# Side-chain changes in a nanobody directed at the toxin RelG

The nanobody in this study covered a patch of the bacterial toxin RelG built from β-strands, the loops beside them and the edge of a helix. The strands offered aliphatic side chains interspersed with acidic ones, while the helix and loops added several basic groups.

RelG sequence: MSYTLIYSEQSLRQLKKLDKAVSTRIRKYLRKIESLEEPRYRGKALSQNLRGFWRYRVGDYRILCEIDDNKLIIVAIDIEHRKKIYKK

Starting nanobody: EVQLVESGGGVVQPGGSLRLSCAASGFTVSEYIIYWYRQAAGIERELIARISQFGIKHYVDSVKGRFTISRDNSENTMYLQMNSLRAEDTGLYYCAKTPSPDAITEDDLIWGQGTLVTVSS

Computed backbone of the complex, before any changes:
């Protein structure tokens, strides 16, 4: 089974603000994740105030995703520089 | 005015079921991440379940398989179906929402007032 990648409105806005080379690199990476039988072969589970989300890294950027095994979808919800603090 | 109002709590025996409701006003439930939390006496509130704007659900291990979060967009209402209730499920149950559609963390949540669930033999 394979998953379908969806970008949230927020993540699309964030990609548009990035340099084209960076944005292209992130999009390519996520299409690779989409092609996996199990998207969790890469990335890491988050905990605490981000528990239940999955995180990937591309260069200096962190991509937060929701993964639904029933609908077979991966939703990229947030794409931010790795220095962003989520505690606020 | 943004408001979340929980209802449906009560007294139930172990193994029983309850359905909690969270009626929302002043915002559209499908635009936010919505949570259910619970709080037993003397303990900090704990996350039970979450439903995202995309309908993606997350449950803590202690309730997985027994509780189901859902929403009815036409009624602007969230639900928590609780089955196979145990004494340890006793507590105040709160619904909560993120402060904005773009918020994704459990920080700065907007809370309801709570509804009491008592599971006793």
């Amino acid at each position: 089974m394979s998953y379908t990648l969806i970008y949230s409105e927020q993540s699309l806005r964030q990609l548009k603000k990035l340099d084209k080379a960076v944005s292209t690199r992130i999009r390519k990476y996520l299409r690779k994740i989409e092609s996996l039988e199990e998207p969790r072969y890469r990335g890491k589970a988050l905990s605490q105030n981000l528990r239940g989300f999955w995180r990937y890294r591309v260069g200096d950027y962190r991509i937060l995703c929701e993964i639904d095994d029933n609908k077979l979808i991966i939703v990229a919800i947030d794409i931010e520089h790795r220095k962003k603090i989520y505690k606020k | 005015e943004v408001q979340l109002v929980e209802s449906g709590g009560g007294v139930v025996q172990p193994g029983g079921s309850l359905r909690l409701s969270c009626a929302a006003s002043g915002f559209t439930v499908s635009e936010y991440i919505i949570y259910w939390y619970r709080q037993a006496a003397g303990i900090e509130r704990e996350l039970i379940a979450r439903i995202s704007q995309f309908g993606i659900k997350h449950y803590v291990d202690s309730v997985k398989g027994r509780f189901t979060i859902s929403r009815d967009n036409s009624e602007n209402t969230m639900y928590l179906q609780m089955n196979s209730l145990r004494a340890e499920d006793t507590g105040l149950y709160y619904c909560a929402k993120t402060p904005s559609p773009d918020a994704i963390t459990e920080d700065d949540l907007i809370w309801g007032q709570g509804t009491l669930v008592t599971v006793s033999s």

Residues are numbered sequentially along each chain, not by an antibody convention. All structures and effects on binding were computed, not measured, and reflect how a structure prediction judged each interface.

At the start, the nanobody's CDR2 lay across RelG's R51–F53 loop and strand residues including E66, D68 and I73. Its CDR3 reached from RelG's helical Q10 and R13, over L64 and I77, to N49 and the C-terminal tail. Each trial made one mutation in the nanobody and was compared with the running best, initially the starting design.

## Trial 1: A103→S

With A103→S in CDR3, predicted binding was essentially unchanged. Neither alanine nor serine kept a steady contact with RelG, so the added hydroxyl had no evident partner. The nanobody's I56 gained a contact with target V75, to no apparent benefit, and the starting design remained the running best.

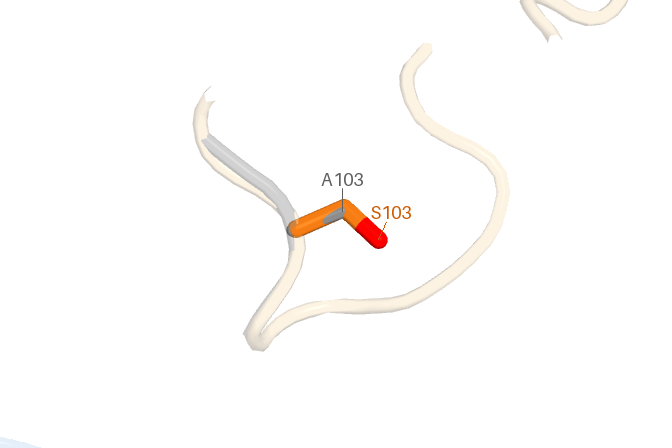
Close-up of A103→S, with the old side chain gray and the new one orange; target residues, blue in these views, are too distant to appear here. In every panel, a dashed line is a polar contact in that particular model; the discussion ignores those that don't recur across predictions.

## Trial 2: T105→V

The calculation strongly disfavored T105→V in CDR3. Threonine had rested against RelG's N49 and L50, whereas the valine variant could not be placed reliably on the target. Valine has nearly the same shape, with a methyl in place of the hydroxyl, so polarity may have mattered, although the hydroxyl had shown no hydrogen bond to RelG. Threonine stayed.

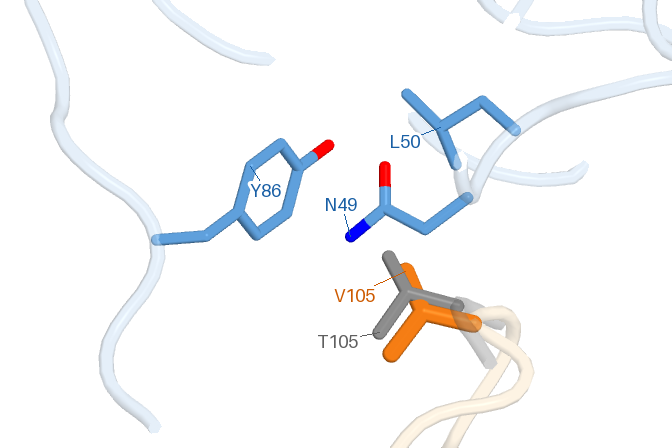
T105→V beside RelG's N49, L50 and Y86.

## Trial 3: I104→Y

With I104→Y in CDR3, the modelled interface improved greatly. Isoleucine had occupied a largely hydrophobic site lined by RelG's L50, L64, I77, D78 and Y86. Tyrosine kept these neighbours, extended to target K87, and formed hydrogen bonds with D78 and the K87 backbone. Its ring probably suited the nonpolar lining while its hydroxyl served the polar rim.

Nearby, the backbone of nanobody D102 bonded to target Q10, and nanobody A103 met target K88. The nanobody's R50 and T105 lost touch with target G52 and N49, respectively. This variant became the running best.

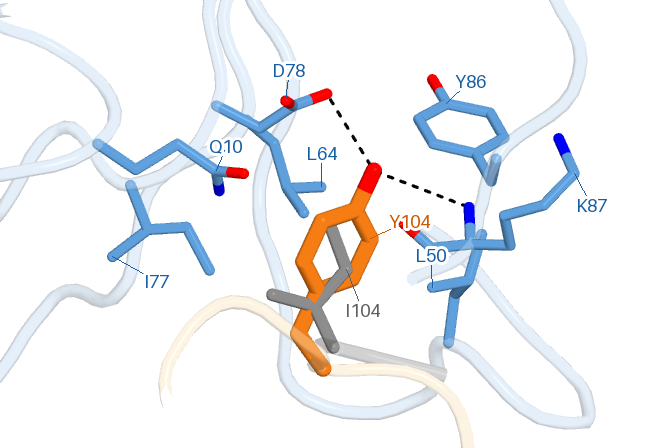
I104→Y among RelG's L50, L64, I77, D78, Y86 and K87.

## Trial 4: R50→S

R50→S in CDR2 was expected to reduce affinity sharply. The arginine had lain against RelG's F53 and hydrogen-bonded to the backbone of its R51. Serine is probably too short to do either, though the variant gave no dependable binding geometry in which to check. The mutation was dropped.

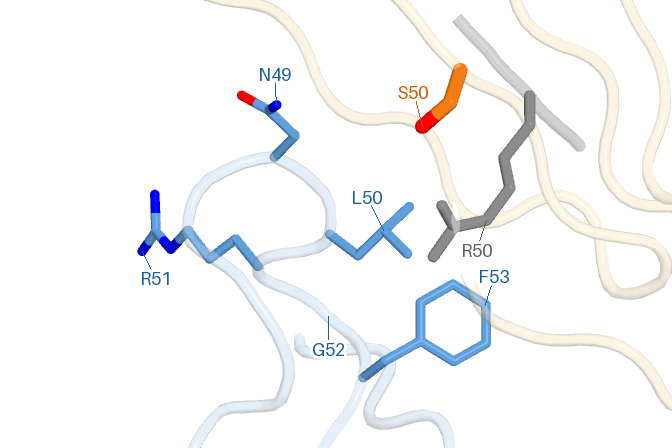
R50→S beside the RelG loop from N49 to F53.

## Trial 5: Y104→R

Predicted binding was much reduced by Y104→R. Arginine touched RelG's F53, L64 and I77 but gave up tyrosine's contacts with L50, D78, Y86 and K87, forming no salt bridge to the acidic D78. Backbone hydrogen bonds from nanobody F54 to target K71 and from nanobody D102 to target Q10 also disappeared. A flexible, charged chain seemed a poor match for this mostly nonpolar site, and tyrosine was retained.

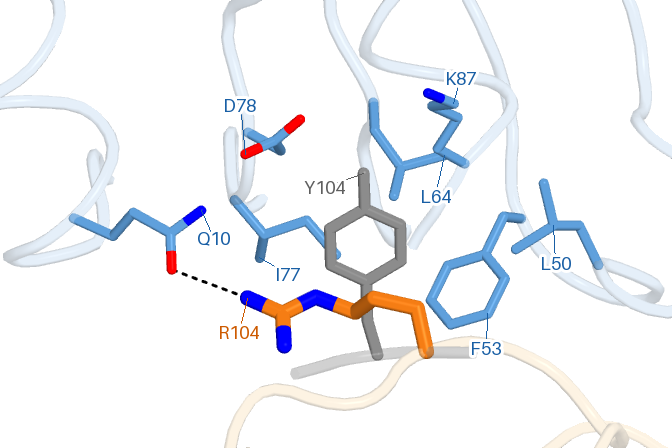
Y104→R with RelG's L50, F53, L64, I77, D78 and K87.

## Trial 6: R50→E

The modelled interface deteriorated severely with R50→E, which was not kept. The complex was too uncertain for new contacts to be read. Glutamate cannot donate a hydrogen bond to the backbone of RelG's R51 as arginine can, and a carboxylate is a poorer partner for the ring of target F53, which plausibly accounted for the loss.

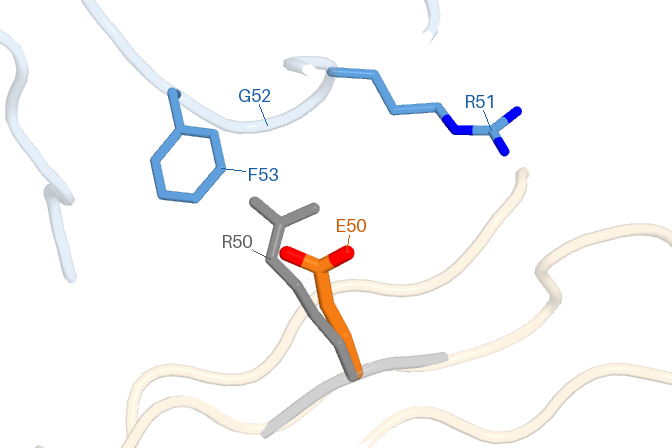
R50→E, with the variant laid onto the earlier design's pose, beside RelG's R51, G52 and F53.

## Trial 7: I56→L

I56→L in CDR2 was expected to hurt binding badly. Isoleucine had fitted against RelG's strand residues E66, D68 and I73, but with leucine the prediction settled on no trustworthy arrangement. Because the two are isomers, shape was a likelier cause than hydrophobicity: branching at the β-carbon may have supported the fit or the local backbone. Isoleucine stayed.

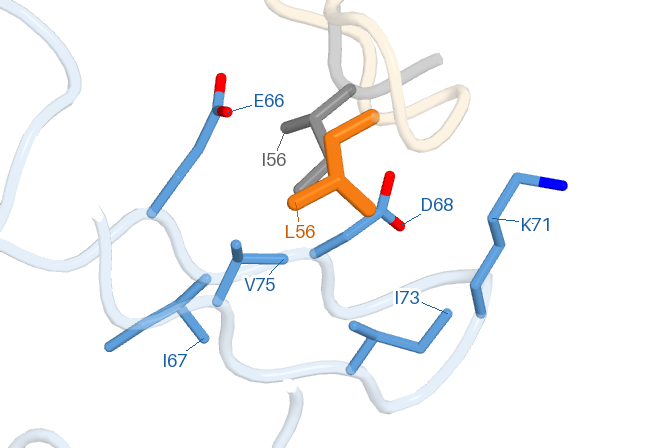
I56→L near RelG's E66, D68, K71, I73 and V75.

## Trial 8: S52→N

The calculation disfavored S52→N in CDR2. Both serine and asparagine hydrogen-bonded to RelG's E66, and the variant even added a salt bridge from nanobody R50 to that glutamate. In CDR3, Y104 gained target F53, while T105 exchanged target Y86 for K88. These contacts did not readily explain the decline, and the running best kept serine.

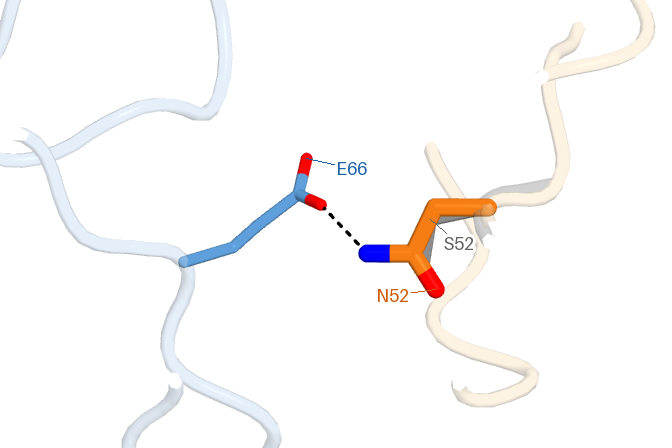
S52→N facing RelG's E66.

## Trial 9: A103→S

A103→S, now made alongside Y104, improved predicted binding. Alanine in this background already touched RelG's C-terminal K88, and serine preserved that contact while adding a hydrogen bond to the K88 backbone. Nanobody Y104 also gained a main-chain hydrogen bond with target K87.

The same mutation had been neutral in trial 1. Tyrosine had apparently brought CDR3 and the target's tail together, giving the serine a partner. The design carrying S103 and Y104 became the running best.

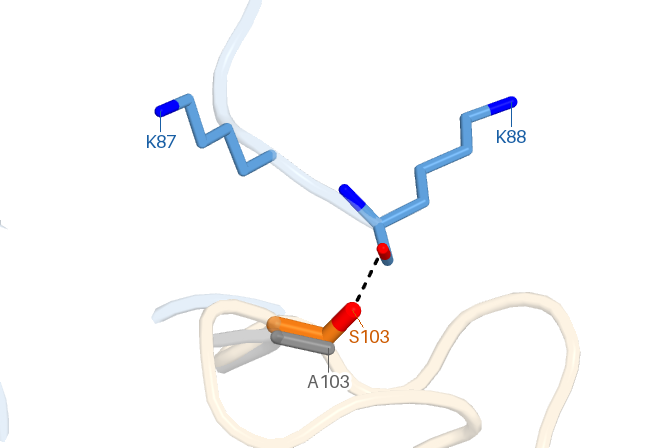
A103→S next to RelG's K87 and K88.

## Trial 10: D102→N

A large drop in predicted binding followed D102→N in CDR3. Aspartate had formed a salt bridge with RelG's R13 and a backbone hydrogen bond to its Q10. Asparagine still touched Q10 but lost that bond, and held R13 only through a neutral hydrogen bond. Nanobody P99 and S103 also ceased packing against target K88. Since the two side chains are similar in size, the missing charge was the likely cause. Aspartate was retained.

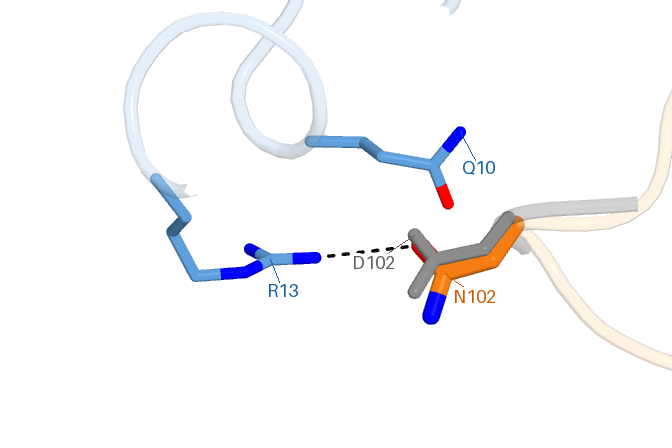
D102→N opposite RelG's Q10 and R13.

## Trial 11: D102→T

D102→T was strongly disfavored by the calculation. Threonine merely rested against RelG's Q10, without the backbone hydrogen bond or any link to R13, and nanobody P99 and S103 let go of target K88. New contacts elsewhere with target N49 and G52 did not compensate. Together with the asparagine result, this pointed to a need for negative charge here, and the running best stood.

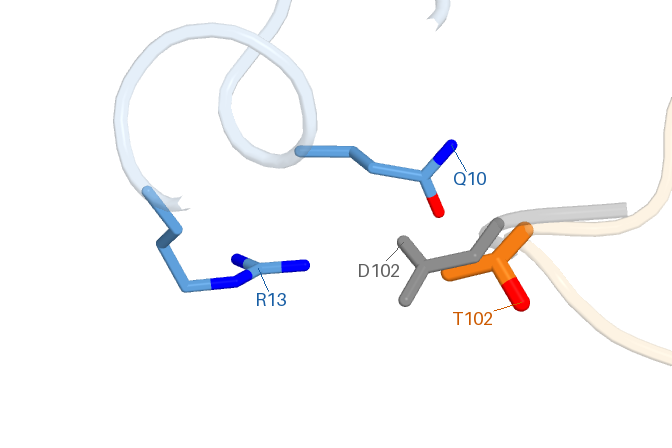
D102→T with RelG's Q10 and R13.

## Trial 12: P99→E

With P99→E in CDR3, the modelled interface deteriorated markedly. Proline had leaned against RelG's K88, whereas glutamate found no lasting partner despite the lysine's opposite charge. Nanobody S103 lost its packing against that lysine, and Y104 its hydrogen bonds to target K87. Proline's rigidity may have held CDR3 in a shape that fitted the tail. The mutation was set aside.

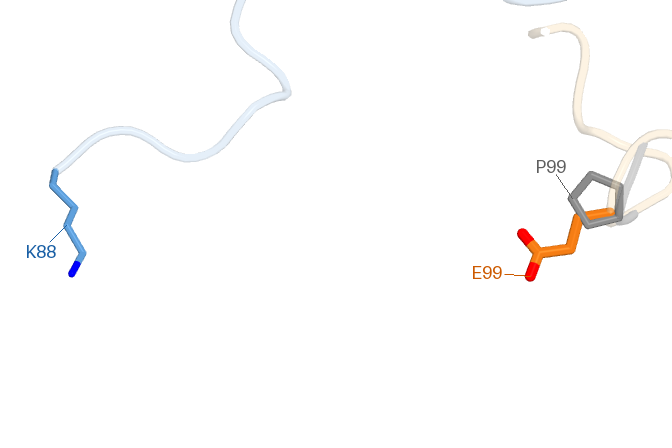
P99→E beside RelG's K88.

## Trial 13: H58→Y

H58→Y in CDR2 was expected to enhance affinity. Histidine had touched only RelG's G52, while tyrosine covered both G52 and R51. Glycine leaves a loop's backbone exposed, and the larger ring probably made better use of that surface. Y58 joined S103 and Y104 in the running best.

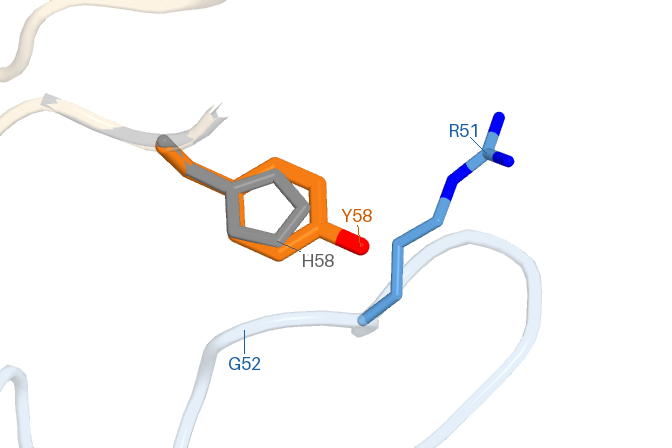
H58→Y against RelG's R51 and G52.

## Trial 14: I33→N

Predicted binding was reduced by I33→N in CDR1. Both side chains only grazed RelG's F53, so direct contact offered little explanation. Elsewhere, nanobody F54 lost target I6, nanobody P99 lost target K88, and nanobody Y104 lost its main-chain bond with target K87. Isoleucine may have supported the neighbouring binding loops, and it was kept.

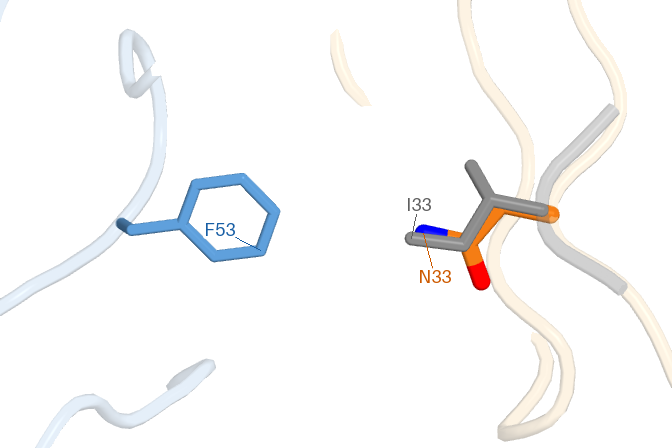
I33→N near RelG's F53.

## Trial 15: T105→I

T105→I was expected to hurt binding. By now threonine lay against RelG's L50, Y86 and K88 and shared a main-chain hydrogen bond with K87. Isoleucine added packing against target N49 and K87, but both its own main-chain bond to K87 and that of nanobody Y104 were absent. As with valine, a nonpolar replacement fared worse, suggesting that the hydroxyl helped to organize this stretch of CDR3. The running best was unaltered.

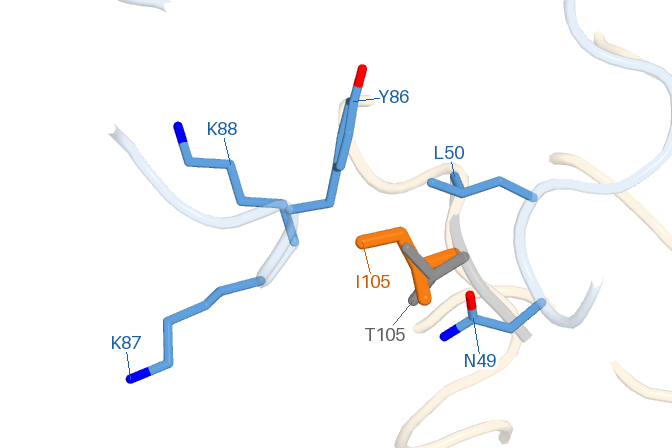
T105→I among RelG's N49, L50, Y86, K87 and K88.

## Trial 16: Y104→F

The modelled interface deteriorated with Y104→F. Phenylalanine still sat against RelG's L50, L64, I77, D78 and Y86 and added F53, but made no hydrogen bonds to D78 or K87. Nanobody S103 also lost its bond to target K88. Removing only the hydroxyl isolated its contribution, which appeared to include securing the target's tail. Tyrosine stayed.

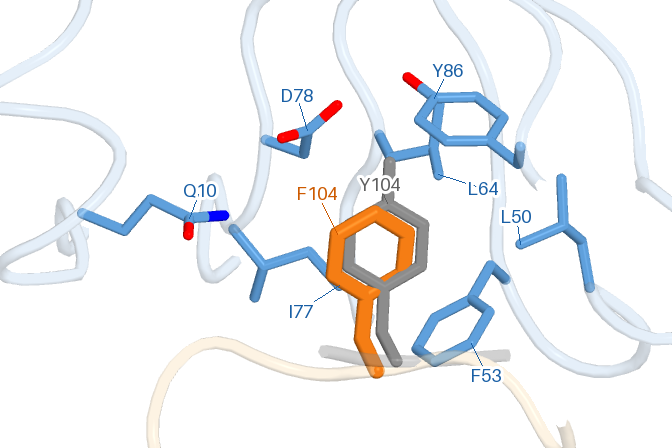
Y104→F among RelG's L50, F53, L64, I77, D78 and Y86.

## Trial 17: Y104→Q

Y104→Q was expected to reduce affinity greatly and was not carried forward. Like arginine, glutamine reached only RelG's F53, L64 and I77, and its amide reproduced none of tyrosine's hydrogen bonds. The milder penalty for phenylalanine suggested that the ring supplied a fit that polarity alone could not.

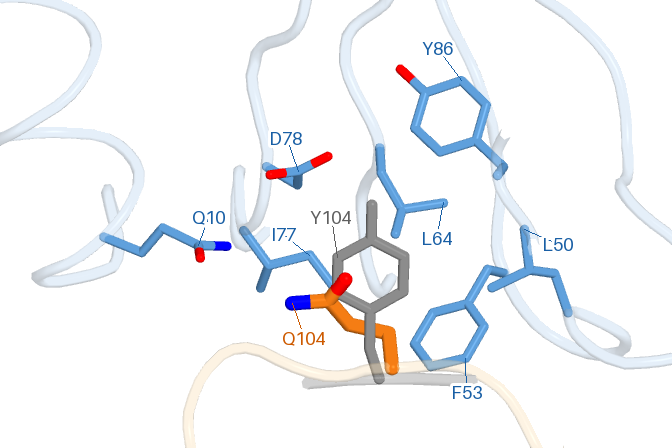
Y104→Q with RelG's L50, F53, L64, I77, D78 and Y86.

## Trial 18: R50→W

The calculation heavily disfavored R50→W. No credible bound arrangement emerged to replace arginine's contacts with RelG's F53 and R51 backbone. Small, acidic and aromatic substitutes had all fared poorly, implying that the site suited arginine's combination of reach, positive charge and hydrogen-bond donors. Arginine was retained.

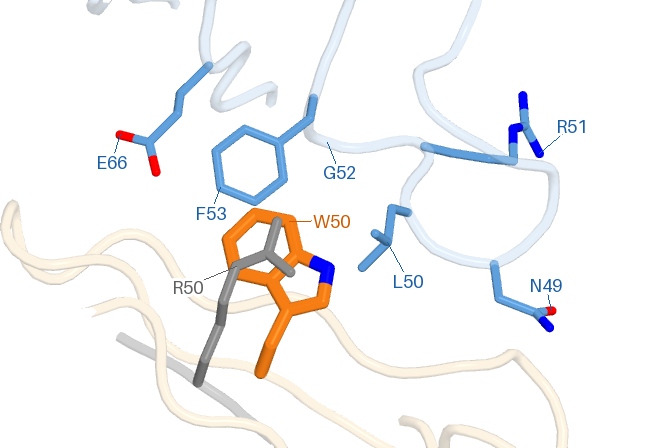
R50→W beside RelG's N49–F53 loop and E66.

## The resulting design

The best design overall was that of trial 13, carrying H58→Y, A103→S and I104→Y. Its interface was modelled with confidence, and its predicted binding was greatly improved over the start.

Final nanobody: EVQLVESGGGVVQPGGSLRLSCAASGFTVSEYIIYWYRQAAGIERELIARISQFGIKYYVDSVKGRFTISRDNSENTMYLQMNSLRAEDTGLYYCAKTPSPDSYTEDDLIWGQGTLVTVSS

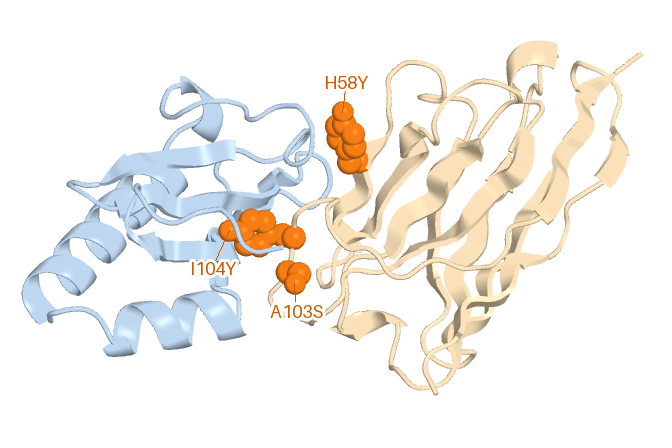
The whole final complex, with RelG pale blue, the nanobody pale orange and the side chains that differ from the start as orange spheres.

## What RelG wants from a binder

In CDR3, the predictions favored tyrosine at 104, with its ring against RelG's L50, L64 and I77 and hydrogen bonds to D78 and K87. Around it they favored proline at 99 and small hydroxyl-bearing residues at 103 and 105, all engaging the target's tail, although serine at 103 helped only once the tyrosine was present. At 102 they preferred negatively charged aspartate opposite target R13.

In CDR2, they favored arginine at 50 and tyrosine at 58 against RelG's R51–F53 loop, a compact serine at 52 facing target E66, and β-branched isoleucine at 56 on the strands. Hydrophobic isoleucine was also preferred to asparagine at 33 in CDR1.

The changes to avoid, by these predictions, were neutralizing the nanobody's D102, replacing its R50 or P99, putting a flexible polar chain at 104, and making 105 nonpolar. Close chemical resemblance gave little protection: leucine for isoleucine, valine for threonine and asparagine for aspartate each carried a large computed penalty.